Engineer: The target is the HEPN domain-containing protein from a Cyclobacteriaceae bacterium.

Target sequence: MDNLALEKLINEANLLLIRAENELEKPQKEMVSFAACQTSKLSIFKFLKAYLAKNKVKITDSDSLMHLYDKCKKYNGSFIDIQIQKMGCVSDTHCDMEEYCMEPKYVAECVNRAKDIRRLLYQS

Starting binder sequence: MKKTPEEKAELLAKELRKNSPYAKDAKAEPVSEDTVKVTANGLTVTLYGDGSGSHREHKKTLTDEEKAELLFNIIYNAARIKKAN

This is the structural model for those sequences.
């Protein structure tokens, strides 16, 4: 991945993170927590890919979220504390109205995971 | 101006087909006054009026990241159209 593609990927991840944060700041009646939940997950996808690409770790287009996270953990032990496996809907094949994405505090935890990954990305 | 659920669903489907990756076959239908169902690229997404939703993948045609991007675009555009109407 060249530097232009990497910069675009990081910009996309940041935009998604901002959108998830803005959704969580809305009054409860206006909030679409499912949107914040899925938006933060996509942001995490892009930040993990950006981290691996920046550090010259090979990725494939078919890598799942958990596969990207496992690669990041192998490369940098600091990723262990992010605990992506605790996010709801991580398998992605089916996601019903799960308790996790309906609770703003749990969705906020996903936003914080994205921020933590971003911090590791910028430190690298 | 207030649009019917059917009009909002068609706006959503048209917007997705025009502007969203992986959504050229998008179809949307109202399930109720405040609930819409969208199908695209083997994925079904149901968005409820209380801000919740679900999705189900019937056919694996996209990578997990492509699916996540499609989900984002469906949810984002549905919220935008609902807010505008």
């Amino acid at each position: 991945m060249d530097n232009l593609a990497l910069e675009k990927l990081i910009n996309e991840a940041n935009l998604l993170l901002i959108r998830a944060e803005n959704e969580l700041e809305k009054p409860q009646k206006e909030m679409v927590s499912f949107a914040a939940c899925q938006t933060s997950k996509l942001s995490i996808f892009k930040f993990l890919k950006a981290y691996l690409a920046k550090n010259k770790v090979k990725i494939t287009d078919s890598d799942s979220l958990m596969h990207l996270y496992d690669k990041c953990k192998k490369y940098n032990g600091s990723f262990i504390d992010i605990q992506i496996q605790k996010m709801g809907c991580v398998s992605d094949t089916h996601c019903d109205m799960e308790e996790y994405c309906m609770e703003p505090k749990y969705v906020a935890e996903c936003v914080n995971r994205a921020k933590d990954i971003r911090r590791l990305l910028y430190q690298s | 101006m207030k649009k019917t659920p059917e009009e909002k669903a068609e706006l959503l489907a048209k917007e997705l087909r025009k502007n969203s990756p992986y959504a050229k076959d998008a179809k949307a239908e109202p399930v109720s006054e405040d609930t819409v169902k969208v199908t695209a690229n083997g994925l079904t997404v149901t968005l409820y009026g209380d801000g919740s939703g679900s999705h189900r993948e019937h056919k694996k045609t996209l990578t997990d990241e492509e699916k996540a991007e499609l989900l984002f675009n469906i949810i984002y555009n549905a919220a935008r159209i609902k807010k505008a109407n």

Analyst: The structures and the changes in binding discussed here are all computer predictions; none has been measured in a laboratory.

Engineer: The first variant carries one mutation, Glu65→Ile, in the binder's helix 2. Glu65 packs against the target's Phe45 and Lys49 and forms salt bridges with the target's Lys46 and Lys49. What does isoleucine do there?

Analyst: Predicted affinity is lower, so the starting design remains the working design. The variant's contacts can't be read reliably. Isoleucine has no charge to pair with the two lysines, which probably accounts for the loss.

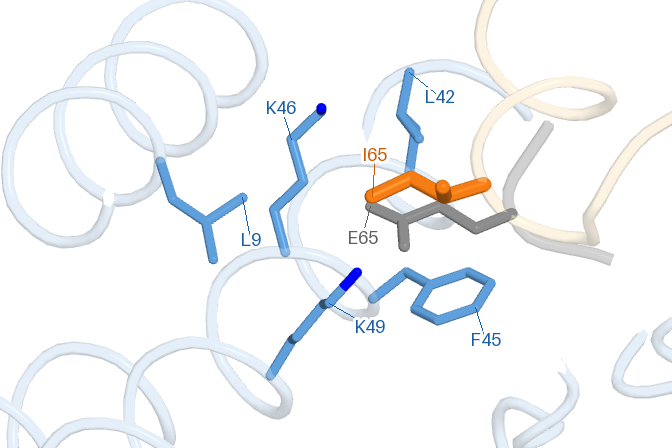
Close-up of Glu65→Ile, with the old side chain in gray, the new one in orange and target residues including Phe45, Lys46 and Lys49 in blue. These views use one predicted model apiece and draw its polar contacts as dashes; the text goes by what most predictions agree on, which may be fewer bonds.

Engineer: Now three mutations together: Ser54→Gly on strand 4, plus Glu65→Asp and Ile75→Met on helix 2. Ser54 packs on the target's Asp96, Glu65 works as before, and Ile75 sits against the target's Phe34, Ala35 and Gln38.

Analyst: This variant is expected to be a weaker binder, and the working design stays. Its interface isn't modelled clearly enough to list new contacts. Aspartate keeps the charge of glutamate on a shorter side chain, but with three changes at once the loss can't be pinned on any of them.

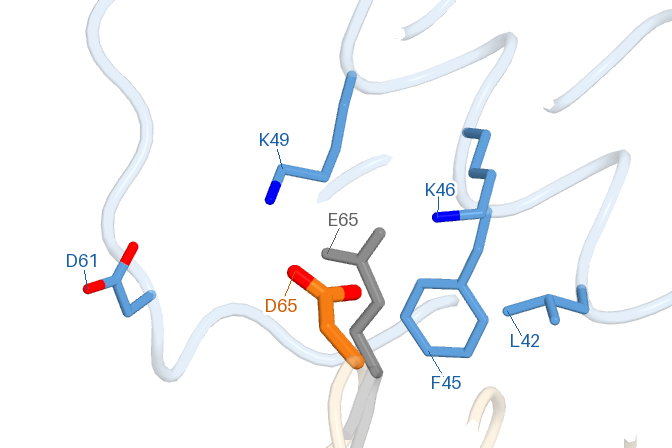
Close-up of Glu65→Asp, with the variant laid onto the earlier design's pose, near the target's Phe45, Lys46 and Lys49.

Engineer: What about Leu47→Tyr on strand 3 with Thr63→Lys in a loop? Leu47 packs on the target's Phe34, and Thr63 on the target's Asp61.

Analyst: Predicted affinity drops, and the pair is not carried forward. No dependable contacts emerge for either new side chain, so the model doesn't show which mutation matters, or why.

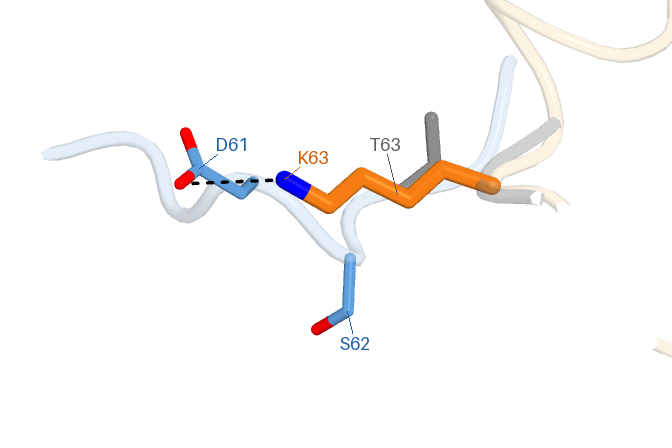
Close-up of Thr63→Lys beside the target's Asp61 and Ser62.

Engineer: The next variant combines Arg56→Asn and Glu57→Asp on strand 4 with Asp64→Lys at helix 2. Arg56 packs on the target's His94, Glu57 shares a backbone-to-backbone hydrogen bond with the target's Thr93, and Asp64 rests against the target's Phe45 and Ser64.

Analyst: It is expected to bind more weakly than the working design, which is kept. The new contacts are too uncertain to interpret. Asp64→Lys reverses a charge, but its share of the loss can't be separated from the other two.

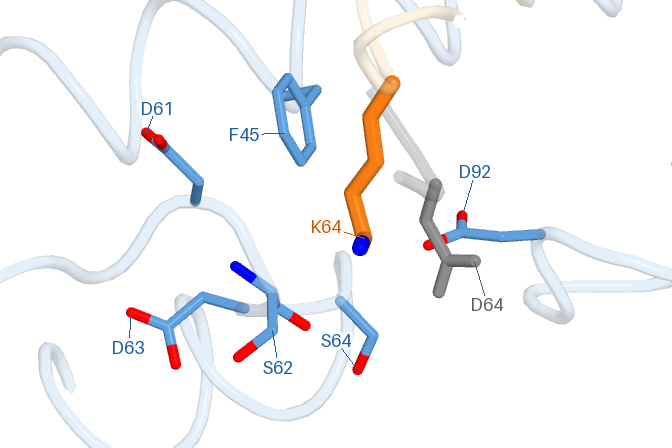
Close-up of Asp64→Lys near the target's Phe45, Ser64 and Asp92.

Engineer: A single mutation now: Ala68→Leu, on helix 2. The alanine packs on the target's Leu42 and Phe45.

Analyst: Predicted affinity is higher, and Leu68 joins the working design. It keeps both contacts and adds the target's Lys41. Elsewhere, the binder's Gly51 gains a backbone-to-backbone hydrogen bond with the target's Phe34, and Glu69 a salt bridge with the target's Lys46. The larger hydrophobic side chain likely covers more of this greasy patch.

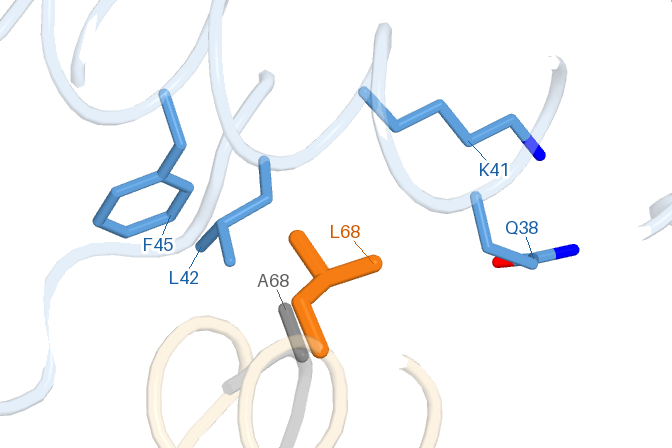
Close-up of Ala68→Leu against the target's Lys41, Leu42 and Phe45.

Engineer: On that background come Gly53→Ser and Glu57→Asp on strand 4, with Glu69→Leu on helix 2. Gly53 only grazes the target's Phe34, Glu99 and Met102. Glu57 now has no steady contact, while Glu69 packs on the target's Leu42 and pairs with its Lys46.

Analyst: This one is expected to be a much weaker binder, so all three are dropped. Its contacts are unresolved. Losing the negative charge opposite Lys46 may contribute, though the variant doesn't isolate that mutation.

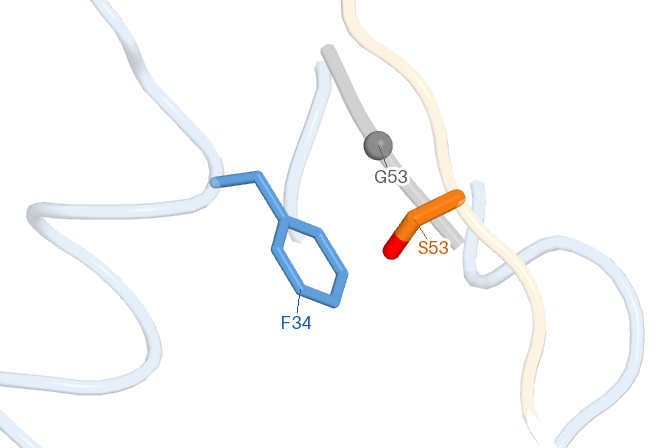
Close-up of Gly53→Ser near the target's Phe34.

Engineer: Three lysines next: Asp50→Lys in a loop, Ser54→Lys on strand 4 and Glu65→Lys on helix 2. Asp50 lightly touches the target's Met31, and Ser54 brushes its Phe34, Cys95, Glu98 and Glu99. Glu65 still packs on Phe45 and bridges to Lys46 and Lys49.

Analyst: Predicted affinity is far lower, and the working design is unchanged. No contact in the variant is clear enough to trust. At position 65, lysine would swap attraction to the target's lysines for repulsion, a plausible part of the loss.

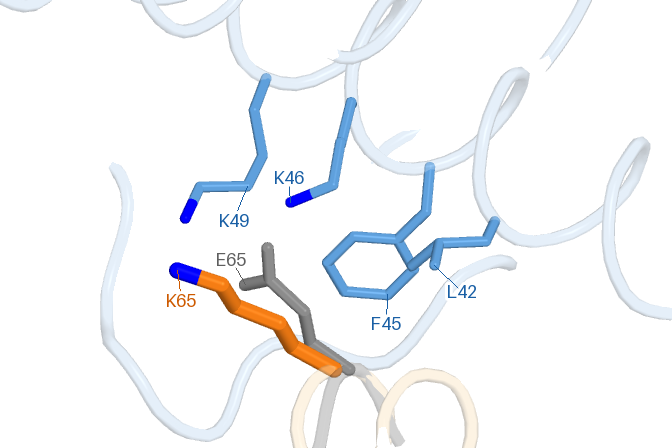
Close-up of Glu65→Lys, with the variant laid onto the earlier design's pose, by the target's Phe45, Lys46 and Lys49.

Engineer: Consider Asp50→Val with His55→Val. Asp50 has that slight touch on Met31; His55, on strand 4, packs on the target's Cys95 and shares a backbone-to-backbone hydrogen bond with it.

Analyst: The pair is expected to be a weaker binder and isn't kept. Val50 still only skims Met31, while Val55 moves onto the target's Phe34 and loses the bond to Cys95. Leu68 no longer packs on Lys41, and the binder's Lys83 comes near the target's Lys26, a like-charge approach that may hurt.

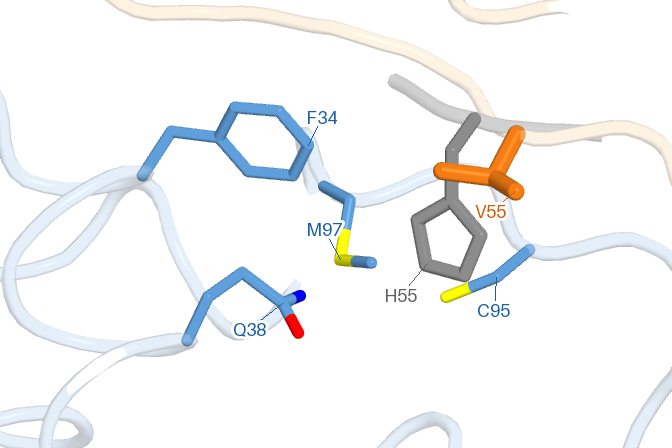
Close-up of His55→Val near the target's Phe34, Cys95 and Met97.

Engineer: Then Tyr48→Asn on strand 3, Asp50→Val again, and Ser54→Tyr. Tyr48 skims the target's Glu98; the contacts of Asp50 and Ser54 are as already described.

Analyst: Predicted affinity falls sharply, and none of the three is retained. Asn48 and Val50 have no steady contact, and Tyr54 only grazes the target's Phe34, Asp96 and Met97. Gly51 also loses its backbone hydrogen bond with Phe34, which may be part of the cost.

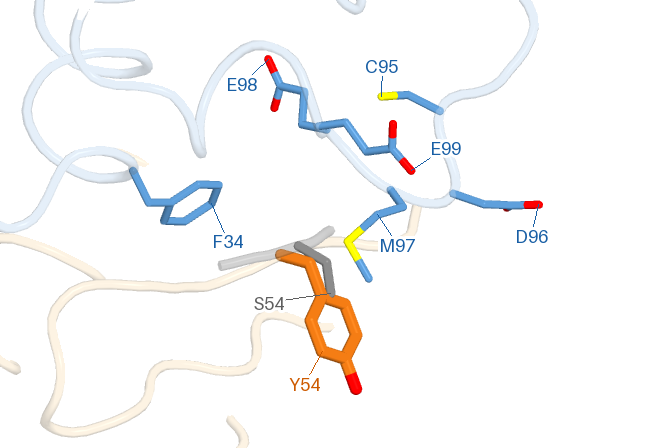
Close-up of Ser54→Tyr among the target's Phe34, Asp96, Met97 and Glu98.

Engineer: Thr44→Ala, alone on strand 3, changes a residue with no steady target contact. Does it matter?

Analyst: It does in the prediction: affinity is lower, and Thr44 stays. Ala44 touches nothing steadily either, so the contacts don't explain the result.

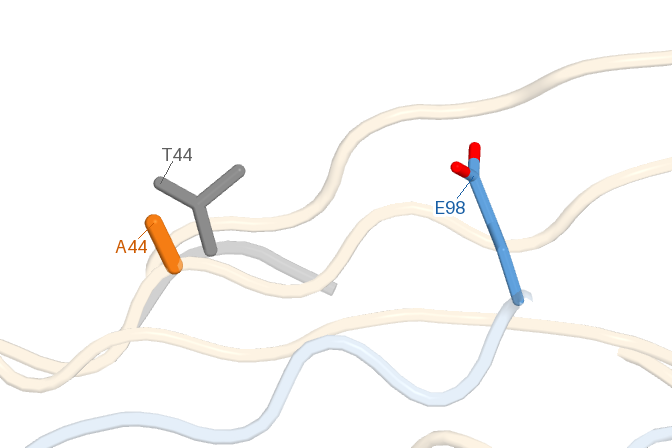
Close-up of Thr44→Ala, with the target's Glu98 drawn.

Engineer: How do Arg56→Asp and Leu68→Ser fare together? Arg56 now packs on the target's Asp96, and Leu68 covers Lys41, Leu42 and Phe45.

Analyst: The variant is expected to be a weaker binder, leaving the working design as it was. Asp56 has no steady contact, and Ser68 merely brushes Lys41 and Leu42. Small, polar serine probably suits the hydrophobic patch poorly, in line with the gain seen for Ala68→Leu, though Asp56 may also contribute.

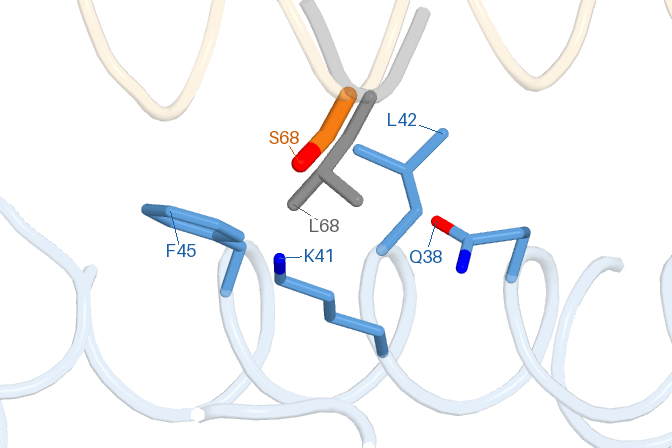
Close-up of Leu68→Ser by the target's Lys41, Leu42 and Phe45.

Engineer: His55→Phe, Arg56→Tyr and Asp64→Gly come next. His55 and Arg56 have the contacts already given, and Asp64 packs on the target's Phe45 and Ser64 while its side chain hydrogen-bonds to the backbone of the target's Leu65.

Analyst: Predicted affinity is about the same, so the working design stays. Phe55 keeps the backbone bond to Cys95 and spreads over Asp92, Thr93 and His94 too; Tyr56 packs on His94. Gly64, with no side chain to hold the bond to Leu65, only grazes Phe45 and Asp92. Gains and losses may roughly cancel.

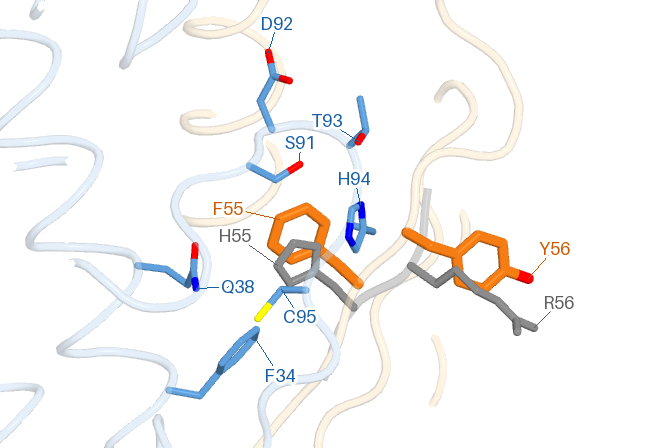
Close-up of His55→Phe and Arg56→Tyr near the target's Asp92, Thr93, His94 and Cys95.

Engineer: Three on strand 4: Ser52→Gly, His55→Ala and Glu57→Asp. Ser52 lightly touches the target's Ser33 and Phe34, His55 holds Cys95 as before, and Glu57 has no steady contact.

Analyst: This variant is expected to be a stronger binder, and all three mutations are carried forward. Oddly, the visible contacts shrink. Ala55 loses the Cys95 bond and just brushes Phe34 and Met97, Gly52 adds a faint touch on Tyr100, and Asp57 reaches nothing steadily. The contacts don't explain the gain.

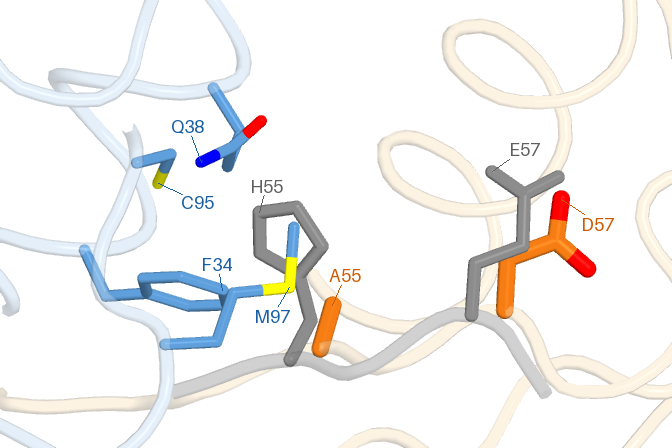
Close-up of His55→Ala and Glu57→Asp near the target's Phe34, Cys95 and Met97.

Engineer: From there, Tyr48→Gln, Ser54→Thr and Glu65→Lys. Tyr48 now packs on the target's Tyr100, Ser54 grazes Phe34, and Glu65 packs on Phe45 with a salt bridge to Lys49.

Analyst: Predicted affinity is much lower, and the working design holds. The new contacts are unreliable. Lysine at 65 again places positive charge near positive charge, a likely contributor, but Tyr48 also loses its aromatic ring.

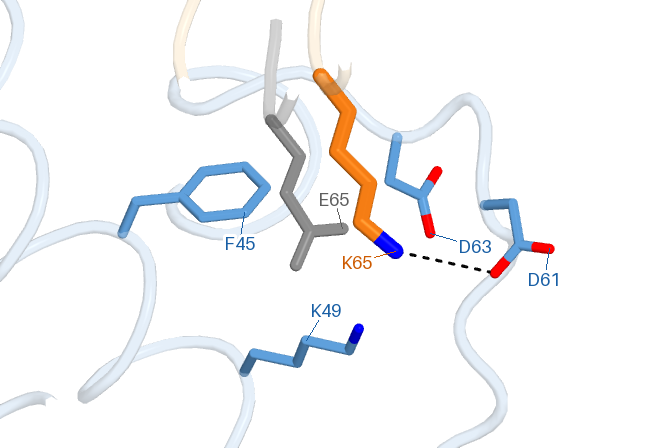
Close-up of Glu65→Lys near the target's Phe45 and Lys49.

Engineer: What of Tyr48→Leu, Gly51→Trp and Asp64→Leu? Tyr48 sits on Tyr100, Gly51 makes backbone hydrogen bonds with the target's Ser33 and Phe34, and Asp64 packs on Ser64 and bonds to the backbone of Leu65.

Analyst: It is expected to be a far weaker binder, and nothing is kept. The modelled interface is too unsure to describe. Leucine at 64 can't make the side-chain hydrogen bond that aspartate does, which may be one of several costs.

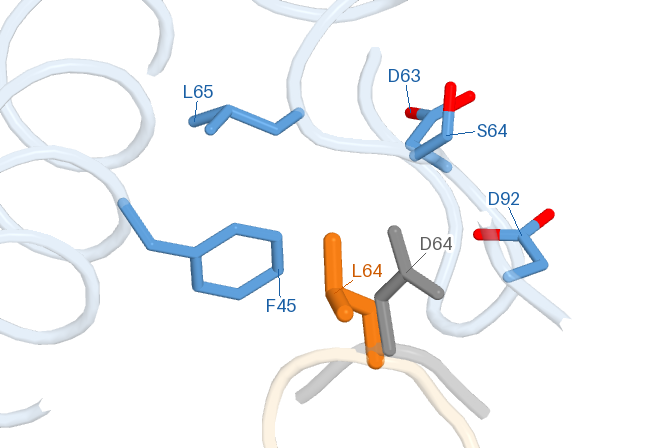
Close-up of Asp64→Leu near the target's Phe45, Ser64 and Leu65.

Engineer: Now Ala55→Leu, Glu65→Lys and Tyr76→Lys. Ala55 brushes Phe34 and Met97, Glu65 is still paired with Lys49, and Tyr76, on helix 2, packs on the target's Arg19.

Analyst: Predicted affinity is again far lower, and the working design is retained. No firm contacts can be assigned. Two new lysines facing the target's Lys49 and Arg19 would be expected to repel them, though Leu55 can't be ruled out.

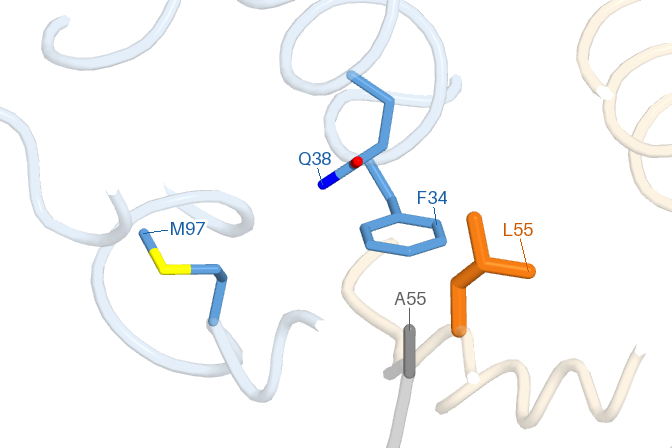
Close-up of Ala55→Leu by the target's Phe34, Gln38 and Met97.

Engineer: Arg56→Glu, Glu65→Asp and Phe72→Leu follow. Arg56 grazes Met97, Glu65 is unchanged, and Phe72, on helix 2, packs on the target's Leu16, Arg19, Thr39 and Leu42.

Analyst: The variant is expected to bind much more weakly and is set aside. Asp65 keeps both Phe45 and the Lys49 salt bridge, while Glu56 has no steady contact. Leu72 packs on Gln38 and Thr39 only. The binder's Leu71 gains Gln38 and Tyr76 gains Ala35, but Leu68 loses Phe45. Reduced hydrophobic contact is a plausible cause.

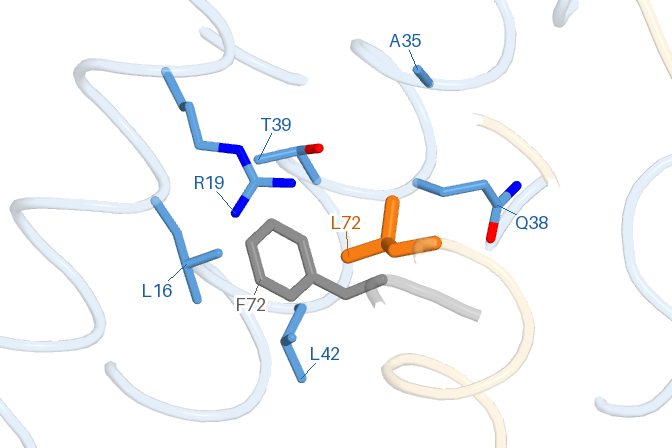
Close-up of Phe72→Leu among the target's Leu16, Arg19, Gln38, Thr39 and Leu42.

Engineer: Position 72 changes again, as Phe72→Val, with Ser54→Asn and Lys67→Gly. Ser54 skims Phe34, and Lys67, on helix 2, has no steady contact.

Analyst: Predicted affinity is higher, and all three enter the working design. Val72 packs on Gln38 and Leu42, Asn54 brushes Phe34 and Glu98, and Gly67 touches nothing steadily. Leu71 gains Phe34 and Gln38; Asp64 gains Phe45 but loses its bond to Leu65. Valine keeps a hydrophobic contact with Leu42 that Leu72 lacked, which may help, but the trio isn't separated.

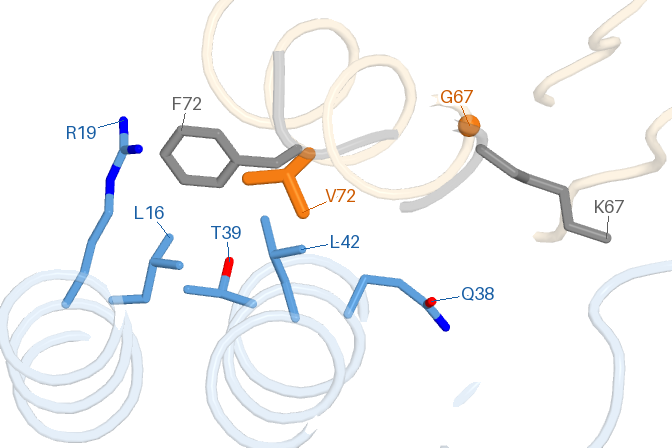
Close-up of Phe72→Val and Lys67→Gly near the target's Gln38, Thr39 and Leu42.

Engineer: Last on helix 2, Gly67→Lys restores the original residue, alongside Lys82→Arg. Neither Gly67 nor Lys82 has a steady target contact.

Analyst: This is expected to be a stronger binder still, and both mutations are kept. Neither new side chain makes steady contact, and Leu71 even loses Phe34, so the contacts leave the gain unexplained.

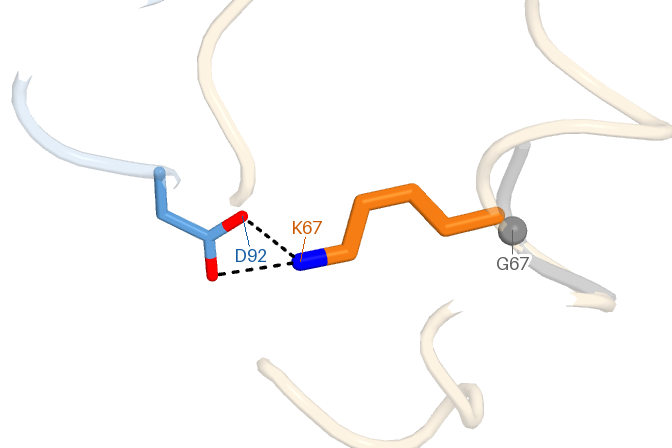
Close-up of Gly67→Lys, with the target's Asp92 drawn.

Engineer: Which design is the overall best?

Analyst: This last one, with a predicted affinity far higher than the starting design's. It differs by Ser52→Gly, Ser54→Asn, His55→Ala, Glu57→Asp, Ala68→Leu, Phe72→Val and Lys82→Arg.

Final binder sequence: MKKTPEEKAELLAKELRKNSPYAKDAKAEPVSEDTVKVTANGLTVTLYGDGGGNARDHKKTLTDEEKLELLVNIIYNAARIRKAN

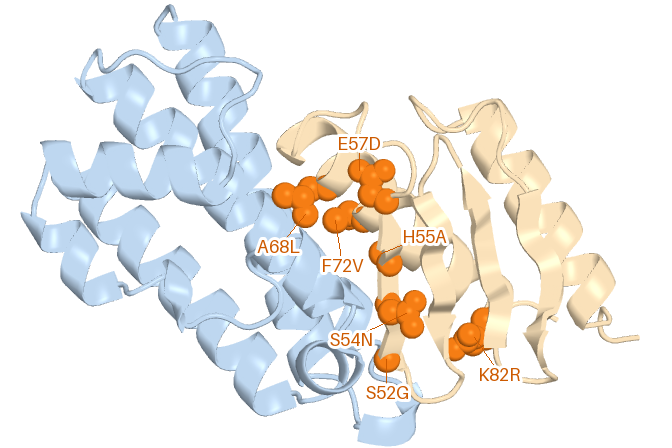
The whole final complex, with the target in pale blue, the binder in pale orange and side chains that differ from the start as orange spheres.

Engineer: So what does this target want from a binder?

Analyst: The predictions favor a helix that is hydrophobic in the middle and acidic beside the target's lysines. Leu68 is the clearest lesson: tested alone, it improves on alanine over Leu42 and Phe45. Glu65 should stay negative opposite Lys46 and Lys49. Isoleucine fails alone, and every variant with lysine there is far weaker, always in company; aspartate remains unresolved. Glu69 likely plays a similar role toward Lys46.

Position 72 accepts valine in a favorable set, while leucine appears only in an unfavorable one. Ile75 and Tyr76 complete the helix's contacts around Phe34, Ala35, Gln38 and Arg19. On the strands, Leu47 covers Phe34, Tyr48 reaches Glu98, and Gly51 supplies backbone hydrogen bonds to Ser33 and Phe34. Replacements at these strand positions appear only in weaker variants, never alone.

What to avoid is extra positive charge near Lys46, Lys49 and Arg19, or a small polar residue at 68. Contact counting has limits, too: Thr44→Ala is unfavorable without touching the target, and His55→Ala belongs to a favorable set despite losing a bond.